# Side-chain edits at a nanobody interface with a Mycolicibacterium SRPBCC protein

The surface covered by the binder comprised a strand near the target's N-terminus, the helices and loops that follow it, and part of a strand near the C-terminus. The target was an SRPBCC domain-containing protein from Mycolicibacterium, possibly a single domain of it, and the binder was a 125-residue nanobody. All structures and binding effects described here were predicted by computation, and none was measured in a laboratory.

Target sequence: MYGLSPGQSTESQSIQIDSSAEVVWDLLTTIADIGGWYDDWDNVEHDESDQRCLGPGVGFRLVRDRRGRIETARCVVAVFDPPHRLGWIEDGPHGRTVSVDFHLEANPAGGTVLTLGKSF

Starting nanobody: EVQLQASGGGFVQPGGSLRLSCAASGYTFSLYIMGWFRQAPGKEREFVSAIGPFFGGNTYYADSVKGRFTISRDNSKNTVYLQMNSLRAEDTATYYCAPQRNKSTARNVDAVEYWGQGTQVTVSS

The predicted pose of the binder on its target:
Amino acid sequence: MYGLSPGQSTESQSIQIDSSAEVVWDLLTTIADIGGWYDDWDNVEHDESDQRCLGPGVGFRLVRDRRGRIETARCVVAVFDPPHRLGWIEDGPHGRTVSVDFHLEANPAGGTVLTLGKSF
Amino acid sequence: EVQLQASGGGFVQPGGSLRLSCAASGYTFSLYIMGWFRQAPGKEREFVSAIGPFFGGNTYYADSVKGRFTISRDNSKNTVYLQMNSLRAEDTATYYCAPQRNKSTARNVDAVEYWGQGTQVTVSS
């Protein structure tokens, strides 16, 4: 609930992954791979060609094609606590802002619960 | 090693429906893009549909099946489903499921590293 204002909408989903939190973290934070796993967006562009991974304050852009209309969202990492918590702010079309938050809970058996939260 | 078991095929009349299942074992299912492909007699194997990893939000369809087929996944059962509605004779084929790790190659038959056994779908009056 960090960063929520009165009247904001939130969505949250969780999934169990049979990999360590460190493996899941590496996938989530490899910039070139974000467009492959992050729902609703087709591609990712990043500001530095040799920047491989997310870090505090790192910027990137999400890109999608909505029936011939190219939409983008400018994203900036706002929370970076490896391997437990990653968050960014998406500044999307029409001035819409989404706060995106990932929580990784490792369990003793080596698996991870990944929770994705979005606030509008 | 991934082990794949496709099932749910059968005989159906044009306009009918079938639901295919593909159970996976051996690997972390949630990290794979899962796809359906098909091969009709005398034809090359072709892409049908795919669903992205994790929450399964991104789905992909060949143009020939859009609006008629729906892909889904249940990560707790390591299973991918293909709901096929409004079936036509040209949908007759052996259907295969396959995992892939890269979004850019999810539609590419030649990028598949391992083919499991398929399930036969026959659409005939």

Residues were numbered sequentially along each chain, not by an antibody scheme. Every edit was made in the binder, and each variant was built on and compared with the best design so far, called the reference.

## Thr28Glu

Thr28, in CDR1, had no assignable contacts because the starting design lacked a reliable pose. With Thr28Glu, predicted affinity roughly matched that of the reference. The glutamate only grazed the target's Asp18 and Ser19, and the edit was not kept.

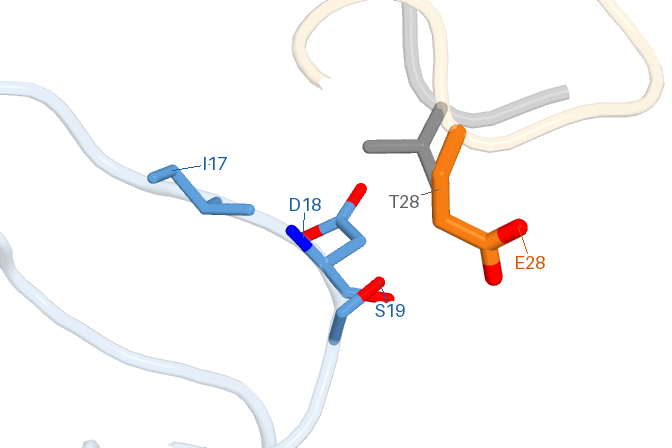
Thr28Glu near target Ile17, Asp18 and Ser19, with the old side chain gray, the new one orange and target residues blue. Each close-up shows one of several predicted models, with close polar atoms joined by dashes; some don't hold up in repeat predictions, and the text doesn't count them.

## Phe55Gln

Phe55, in CDR2 and likewise without known partners, was replaced by polar glutamine. The modelled interaction suffered. The variant also lacked a reliable pose, so contacts could not explain the loss.

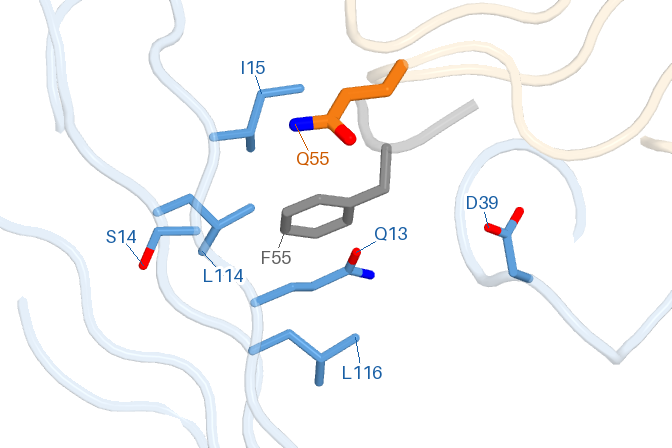
Phe55Gln with target Gln13, Ile15 and Leu116.

## Phe55Lys

Phe55Lys put a positive charge in place of the same ring. This variant was predicted to be a worse binder than the reference, and its placement remained uncertain.

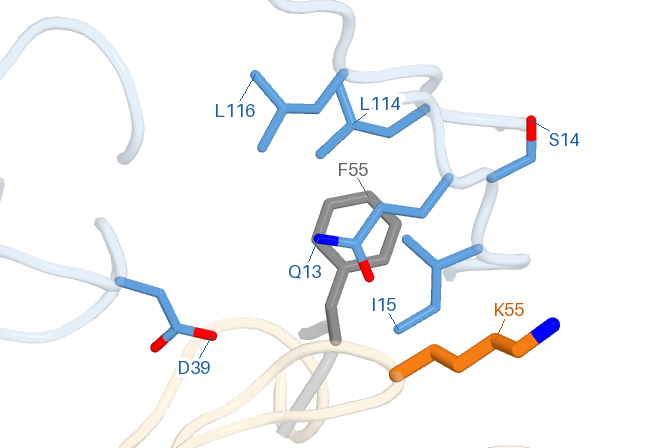
Phe55Lys with target Gln13, Ile15 and Asp39.

## Phe55Leu

Phe55Leu kept the position hydrophobic but made it smaller. Predicted affinity decreased, again without a dependable pose, suggesting that hydrophobicity alone was insufficient.

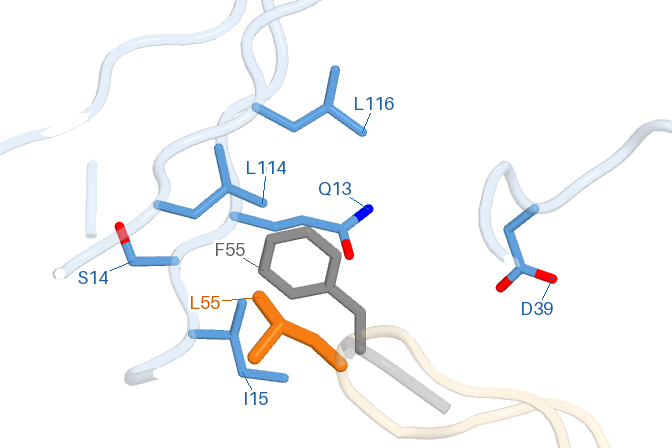
Phe55Leu with target Ile15, Leu114 and Leu116.

## Phe55Tyr

Phe55Tyr retained the ring and added a hydroxyl. The computed interaction suffered, and no trustworthy pose emerged to show why. Phe55 was retained.

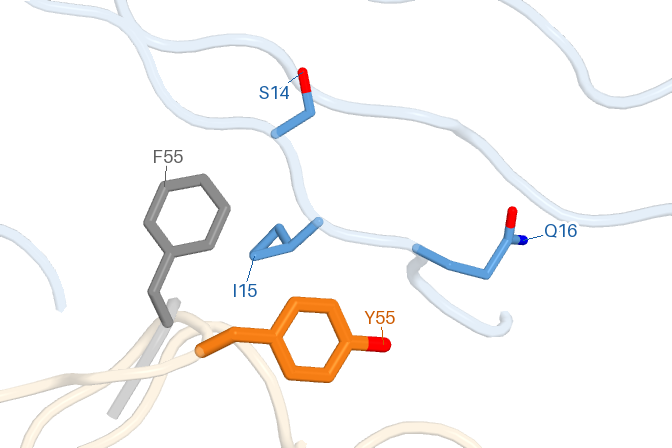
Phe55Tyr near target Ser14, Ile15 and Gln16, with the old binder laid onto the new pose.

## Gly52Lys

Gly52, in CDR2, had no side chain and no established contacts. The Gly52Lys variant was predicted to be a better binder and became the reference.

Lys52 hydrogen-bonded to the backbone of target Gly35, Tyr38, Asp39 and Trp41 and rested against Gly36. These residues lie where a helix ends and turns into a loop. Such sites often expose carbonyl oxygens that suit a lysine ammonium group, which probably anchored the binder.

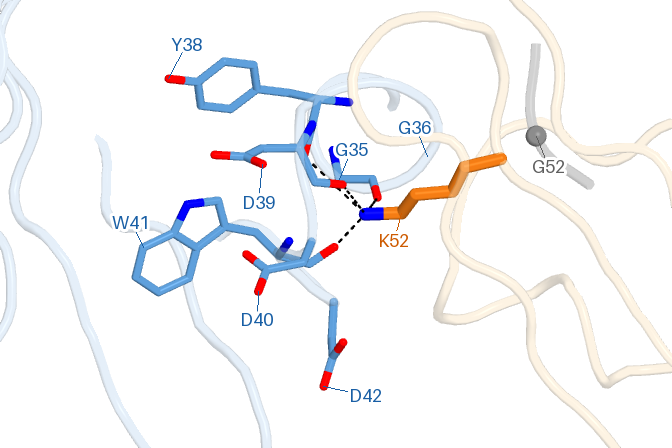
Gly52Lys with target Gly35, Tyr38, Asp39 and Trp41.

## Phe54Trp

Phe54, in CDR2, lay against target Gln13, Ser14 and Ile15. With Phe54Trp, predicted affinity was about the same as the reference's, and the edit was not kept.

The indole occupied a hydrophobic patch formed by target Ile15, Ile17, Leu27, Leu28, Trp37 and Leu114. Meanwhile, binder Arg101 lost its salt bridge to target Asp33, which may have offset the added packing.

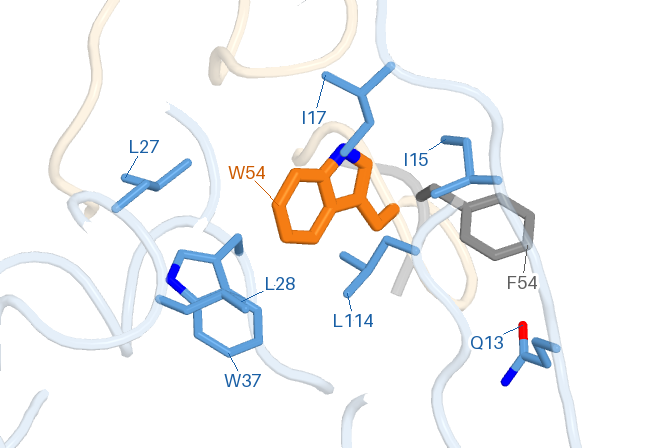
Phe54Trp with target Ile17, Leu27, Leu28 and Trp37.

## Pro53Ala and Asn58Thr

In CDR2, Pro53 touched target Trp37, and Asn58 touched target Asp40. The modelled interaction benefited greatly from Pro53Ala with Asn58Thr, and both edits were carried forward.

Ala53 still met Trp37 and added a backbone-to-backbone hydrogen bond with target Gly36, plausibly using the amide hydrogen that proline lacks. Thr58 packed against target Asp39, bonded to it through both backbone and side chain, and bonded to the Asp40 backbone.

Elsewhere, binder Thr28 gained a hydrogen bond to the target's Asp18 backbone, and Phe54 reached target Leu28. Lys52 lost its bond to Asp39, and binder Lys103 lost its salt bridge to target Asp42. Closer backbone pairing probably outweighed these losses, although neither edit could be credited alone.

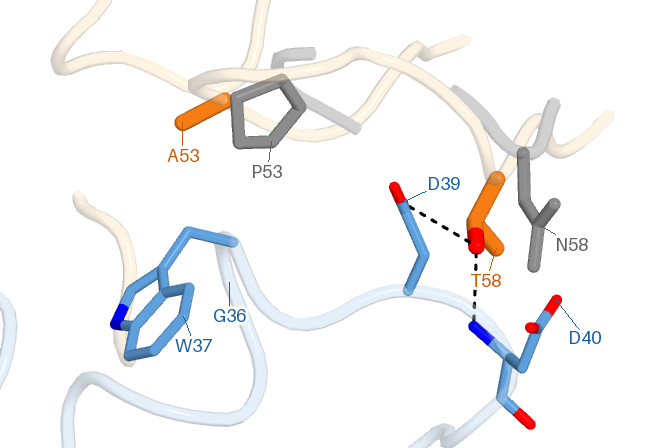
Pro53Ala and Asn58Thr with target Gly36, Trp37, Asp39 and Asp40.

## Phe55Leu with Lys52, Ala53 and Thr58

Phe55Leu was repeated in the new reference, where the ring covered target Gln13, Ser14, Ile15, Leu114 and Leu116. The variant was predicted to be a worse binder.

Leucine reached only Gln13 and Leu116, and neighbouring Phe54 lost target Ile17 and Leu28. A broad, flat ring appeared to cover these strands better and perhaps supported its neighbour. The earlier tyrosine result suggested that the ring was also best left without a hydroxyl.

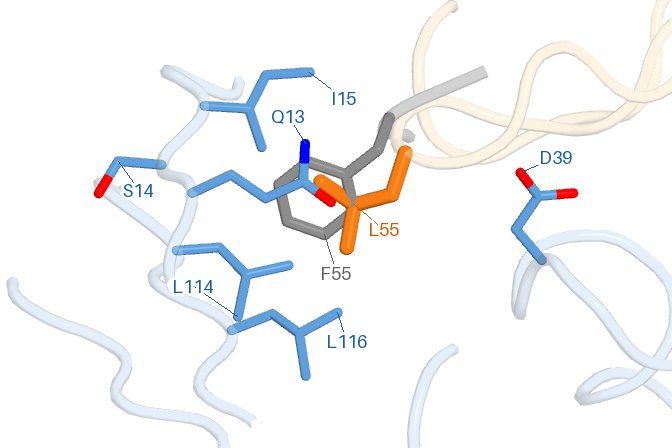
Phe55Leu with target Gln13, Ser14, Ile15, Leu114 and Leu116.

## Leu31Phe and Thr58Ser

Leu31, in CDR1, touched target Ile17 and Leu27, while Thr58 held Asp39 and Asp40. With Leu31Phe and Thr58Ser together, predicted affinity fell sharply.

Phe31 reached further, adding target Val24, Leu28 and Trp37, but Phe54 lost Leu27 and Thr28 lost Asp18. Ser58 made a hydrogen bond to Asp40 but no longer held Asp39. Crowding of the hydrophobic patch, a looser grip on the acidic loop, or both could have been responsible.

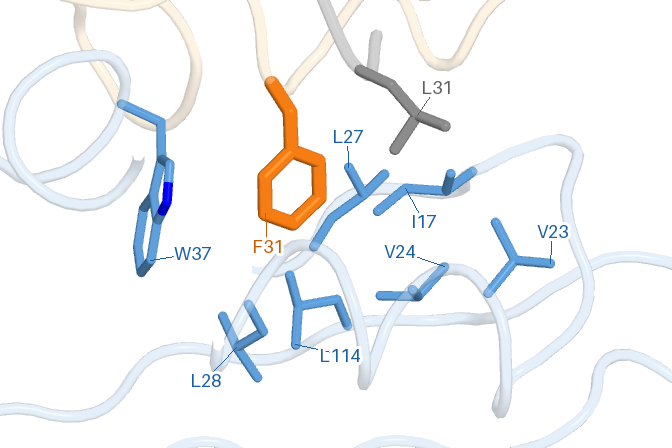
Leu31Phe with target Ile17, Val24, Leu27, Leu28 and Trp37.

## Gly57Leu

Gly57, in CDR2, hydrogen-bonded to target Asp39 through its backbone. The computed interaction benefited from Gly57Leu, which was carried forward.

Leu57 preserved that bond and added side-chain packing against Asp39, and Lys103 regained contact with target Asp42. The leucine may have helped by shielding the hydrogen bond from water or by restraining the loop.

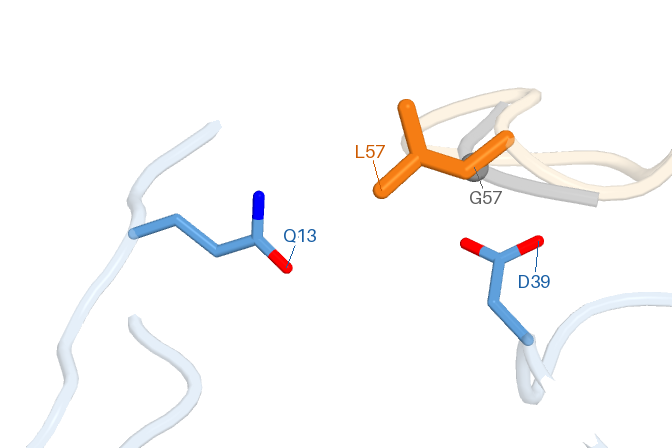
Gly57Leu with target Gln13 and Asp39.

## Phe55Ala and Leu57Ile

Phe55 covered target Gln13, Ser14, Ile15 and Leu116, and Leu57 engaged Asp39. The variant combining Phe55Ala and Leu57Ile was predicted to be a far worse binder than the reference.

Ala55 only brushed Gln13 and Asp39. Ile57 lost the backbone bond and scarcely reached Asp39, and Thr58 lost its bond to the Asp40 backbone. Removing the ring was probably costly, as in the other edits at position 55, but isoleucine's branching close to the backbone may also have disturbed the loop.

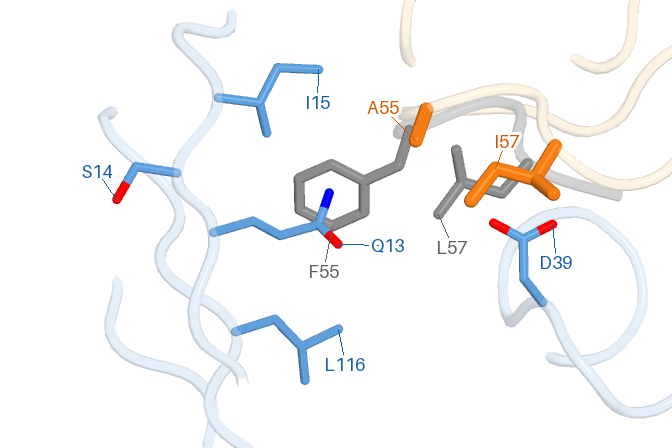
Phe55Ala and Leu57Ile with target Gln13, Ile15, Asp39 and Leu116.

## Ser30Pro and Asn102Thr

Ser30, in CDR1, lightly touched target Ile15, Gln16 and Ile17, and Asn102, in CDR3, grazed Ala32 and Asp33. With Ser30Pro and Asn102Thr, predicted affinity decreased greatly.

Pro30 packed against Ile15, Thr102 remained peripheral, and Arg101 lost contact with target Leu27. These small changes did not explain so large a loss. Proline may have strained CDR1, but its effect was not isolated.

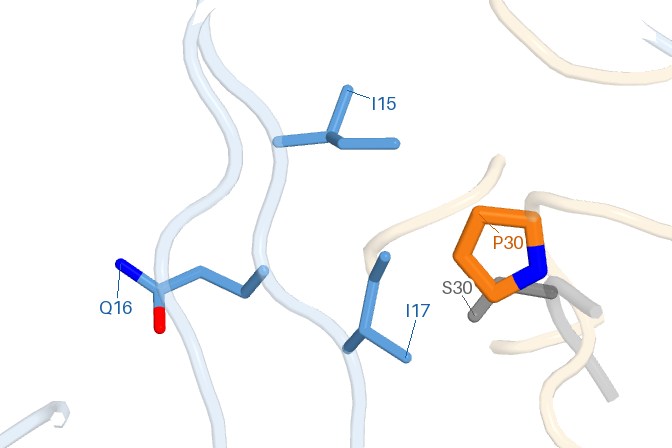
Ser30Pro with target Ile15, Gln16 and Ile17.

## Phe54Leu and Lys103Leu

Phe54 by now sat among target Ile17, Leu27, Leu28, Trp37 and Leu114, while Lys103, in CDR3, lay against Gly35 and Asp42. The modelled interaction benefited from Phe54Leu with Lys103Leu, and this variant became the reference.

Leu54 kept only Ile17, Leu27 and Trp37, and Leu103 had the same partners as the lysine, so contacts did not account for the gain. Leucine may have fitted the patch more easily, or it may have been cheaper to bury at position 103 than a lysine that had lost its salt bridge. The two edits were not tested separately.

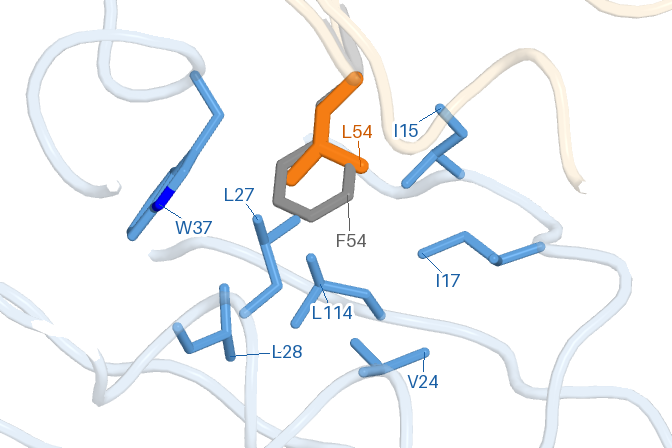
Phe54Leu with target Ile17, Leu27, Leu28, Trp37 and Leu114.

## Ser30Lys

Ser30 made only marginal contact with target Ile15 and Ile17. The Ser30Lys variant was predicted to be a worse binder than the reference.

Lys30 packed against both isoleucines and hydrogen-bonded to the target's Gln16 backbone, but Thr28 lost its packing against Asp18. The long side chain may have shifted CDR1, so that added contact came at a neighbour's expense.

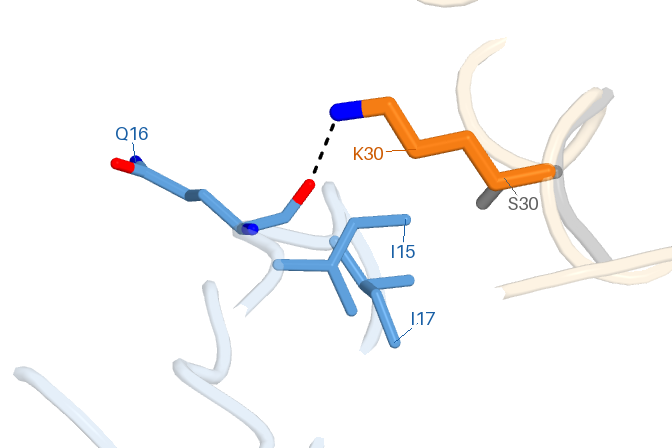
Ser30Lys with target Ile15, Gln16 and Ile17.

## Arg101Tyr

Arg101, in CDR3, lay against target Leu27 and Asp33 and formed a salt bridge with the latter. With Arg101Tyr, predicted affinity decreased.

Tyrosine left Leu27 and hardly reached Asp33. The site apparently suited arginine's combination of a flexible aliphatic stem and a positive tip.

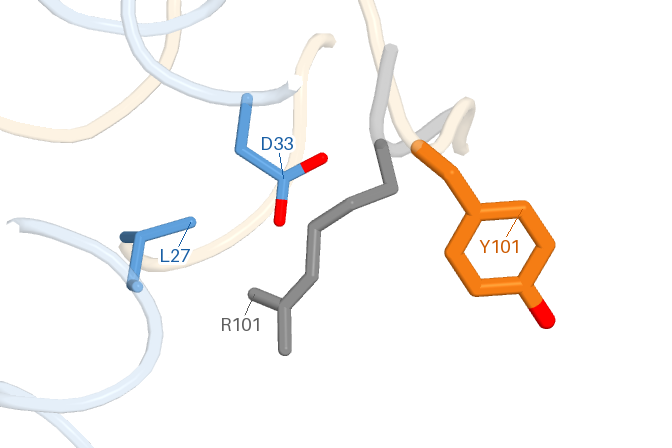
Arg101Tyr with target Leu27 and Asp33.

## Lys52Gly

Lys52 bonded to the backbone of target Gly35, Tyr38 and Trp41 and packed against Gly36, Trp37 and Tyr38. When Lys52Gly restored the starting residue, the computed interaction suffered.

Glycine only grazed Gly36, and the binder's framework Tyr60 lost its hydrogen bond to target Asp42. This reversal supported an anchoring role for the lysine even after the surrounding loop had changed.

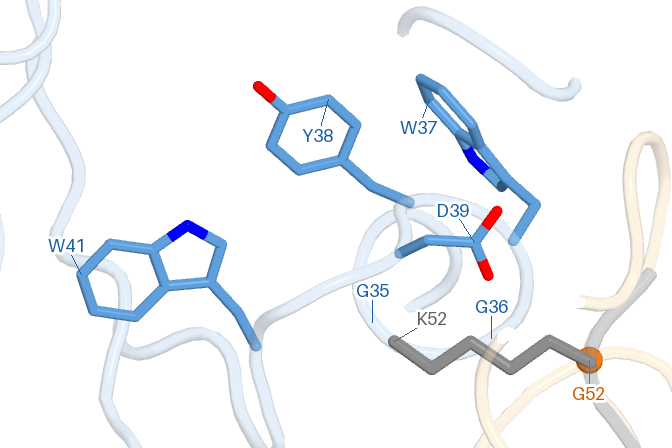
Lys52Gly with target Gly35, Gly36, Tyr38 and Trp41.

## The best design and the target's preferences

The best design carried Gly52Lys, Pro53Ala, Phe54Leu, Gly57Leu, Asn58Thr and Lys103Leu. It was predicted to bind far better than the starting nanobody, and its interface was modelled with confidence.

Final nanobody: EVQLQASGGGFVQPGGSLRLSCAASGYTFSLYIMGWFRQAPGKEREFVSAIKALFGLTTYYADSVKGRFTISRDNSKNTVYLQMNSLRAEDTATYYCAPQRNLSTARNVDAVEYWGQGTQVTVSS

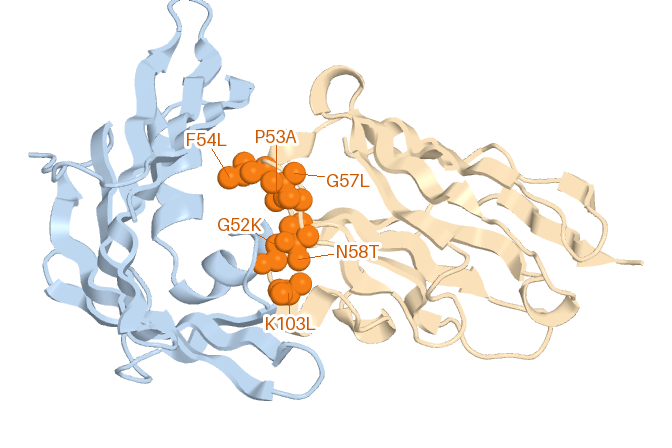
The whole final complex, with the target pale blue, the binder pale orange and side chains that differ from the start as orange spheres.

The predictions favored an interface carried mainly by CDR2. Binder Lys52 supplied hydrogen bonds to the target backbone at Gly35, Tyr38 and Trp41, and Ala53 paired its backbone with Gly36. Leu57 and Thr58 held the acidic Asp39–Asp40 loop through hydrogen bonds and close packing.

On the nonpolar surface, the predictions favored phenylalanine at binder position 55, across target Gln13 to Ile15 and Leu116. Leucines at positions 31 and 54 sufficed for the patch around target Ile17, Leu27 and Trp37. At the edges, binder Arg101 paired with target Asp33, Thr28 bonded to Asp18 and Ser19, and Tyr60 and Leu103 met Asp42.

The predictions disfavored removing the lysine at position 52, every tested replacement of Phe55, tyrosine at 101 and lysine at 30. Phe31, Ser58, Ile57, Pro30 and Thr102 appeared only in unfavorable pairs, so they remained suspect without being individually excluded. Extra contact from a larger side chain was not favored where it cost existing contacts elsewhere.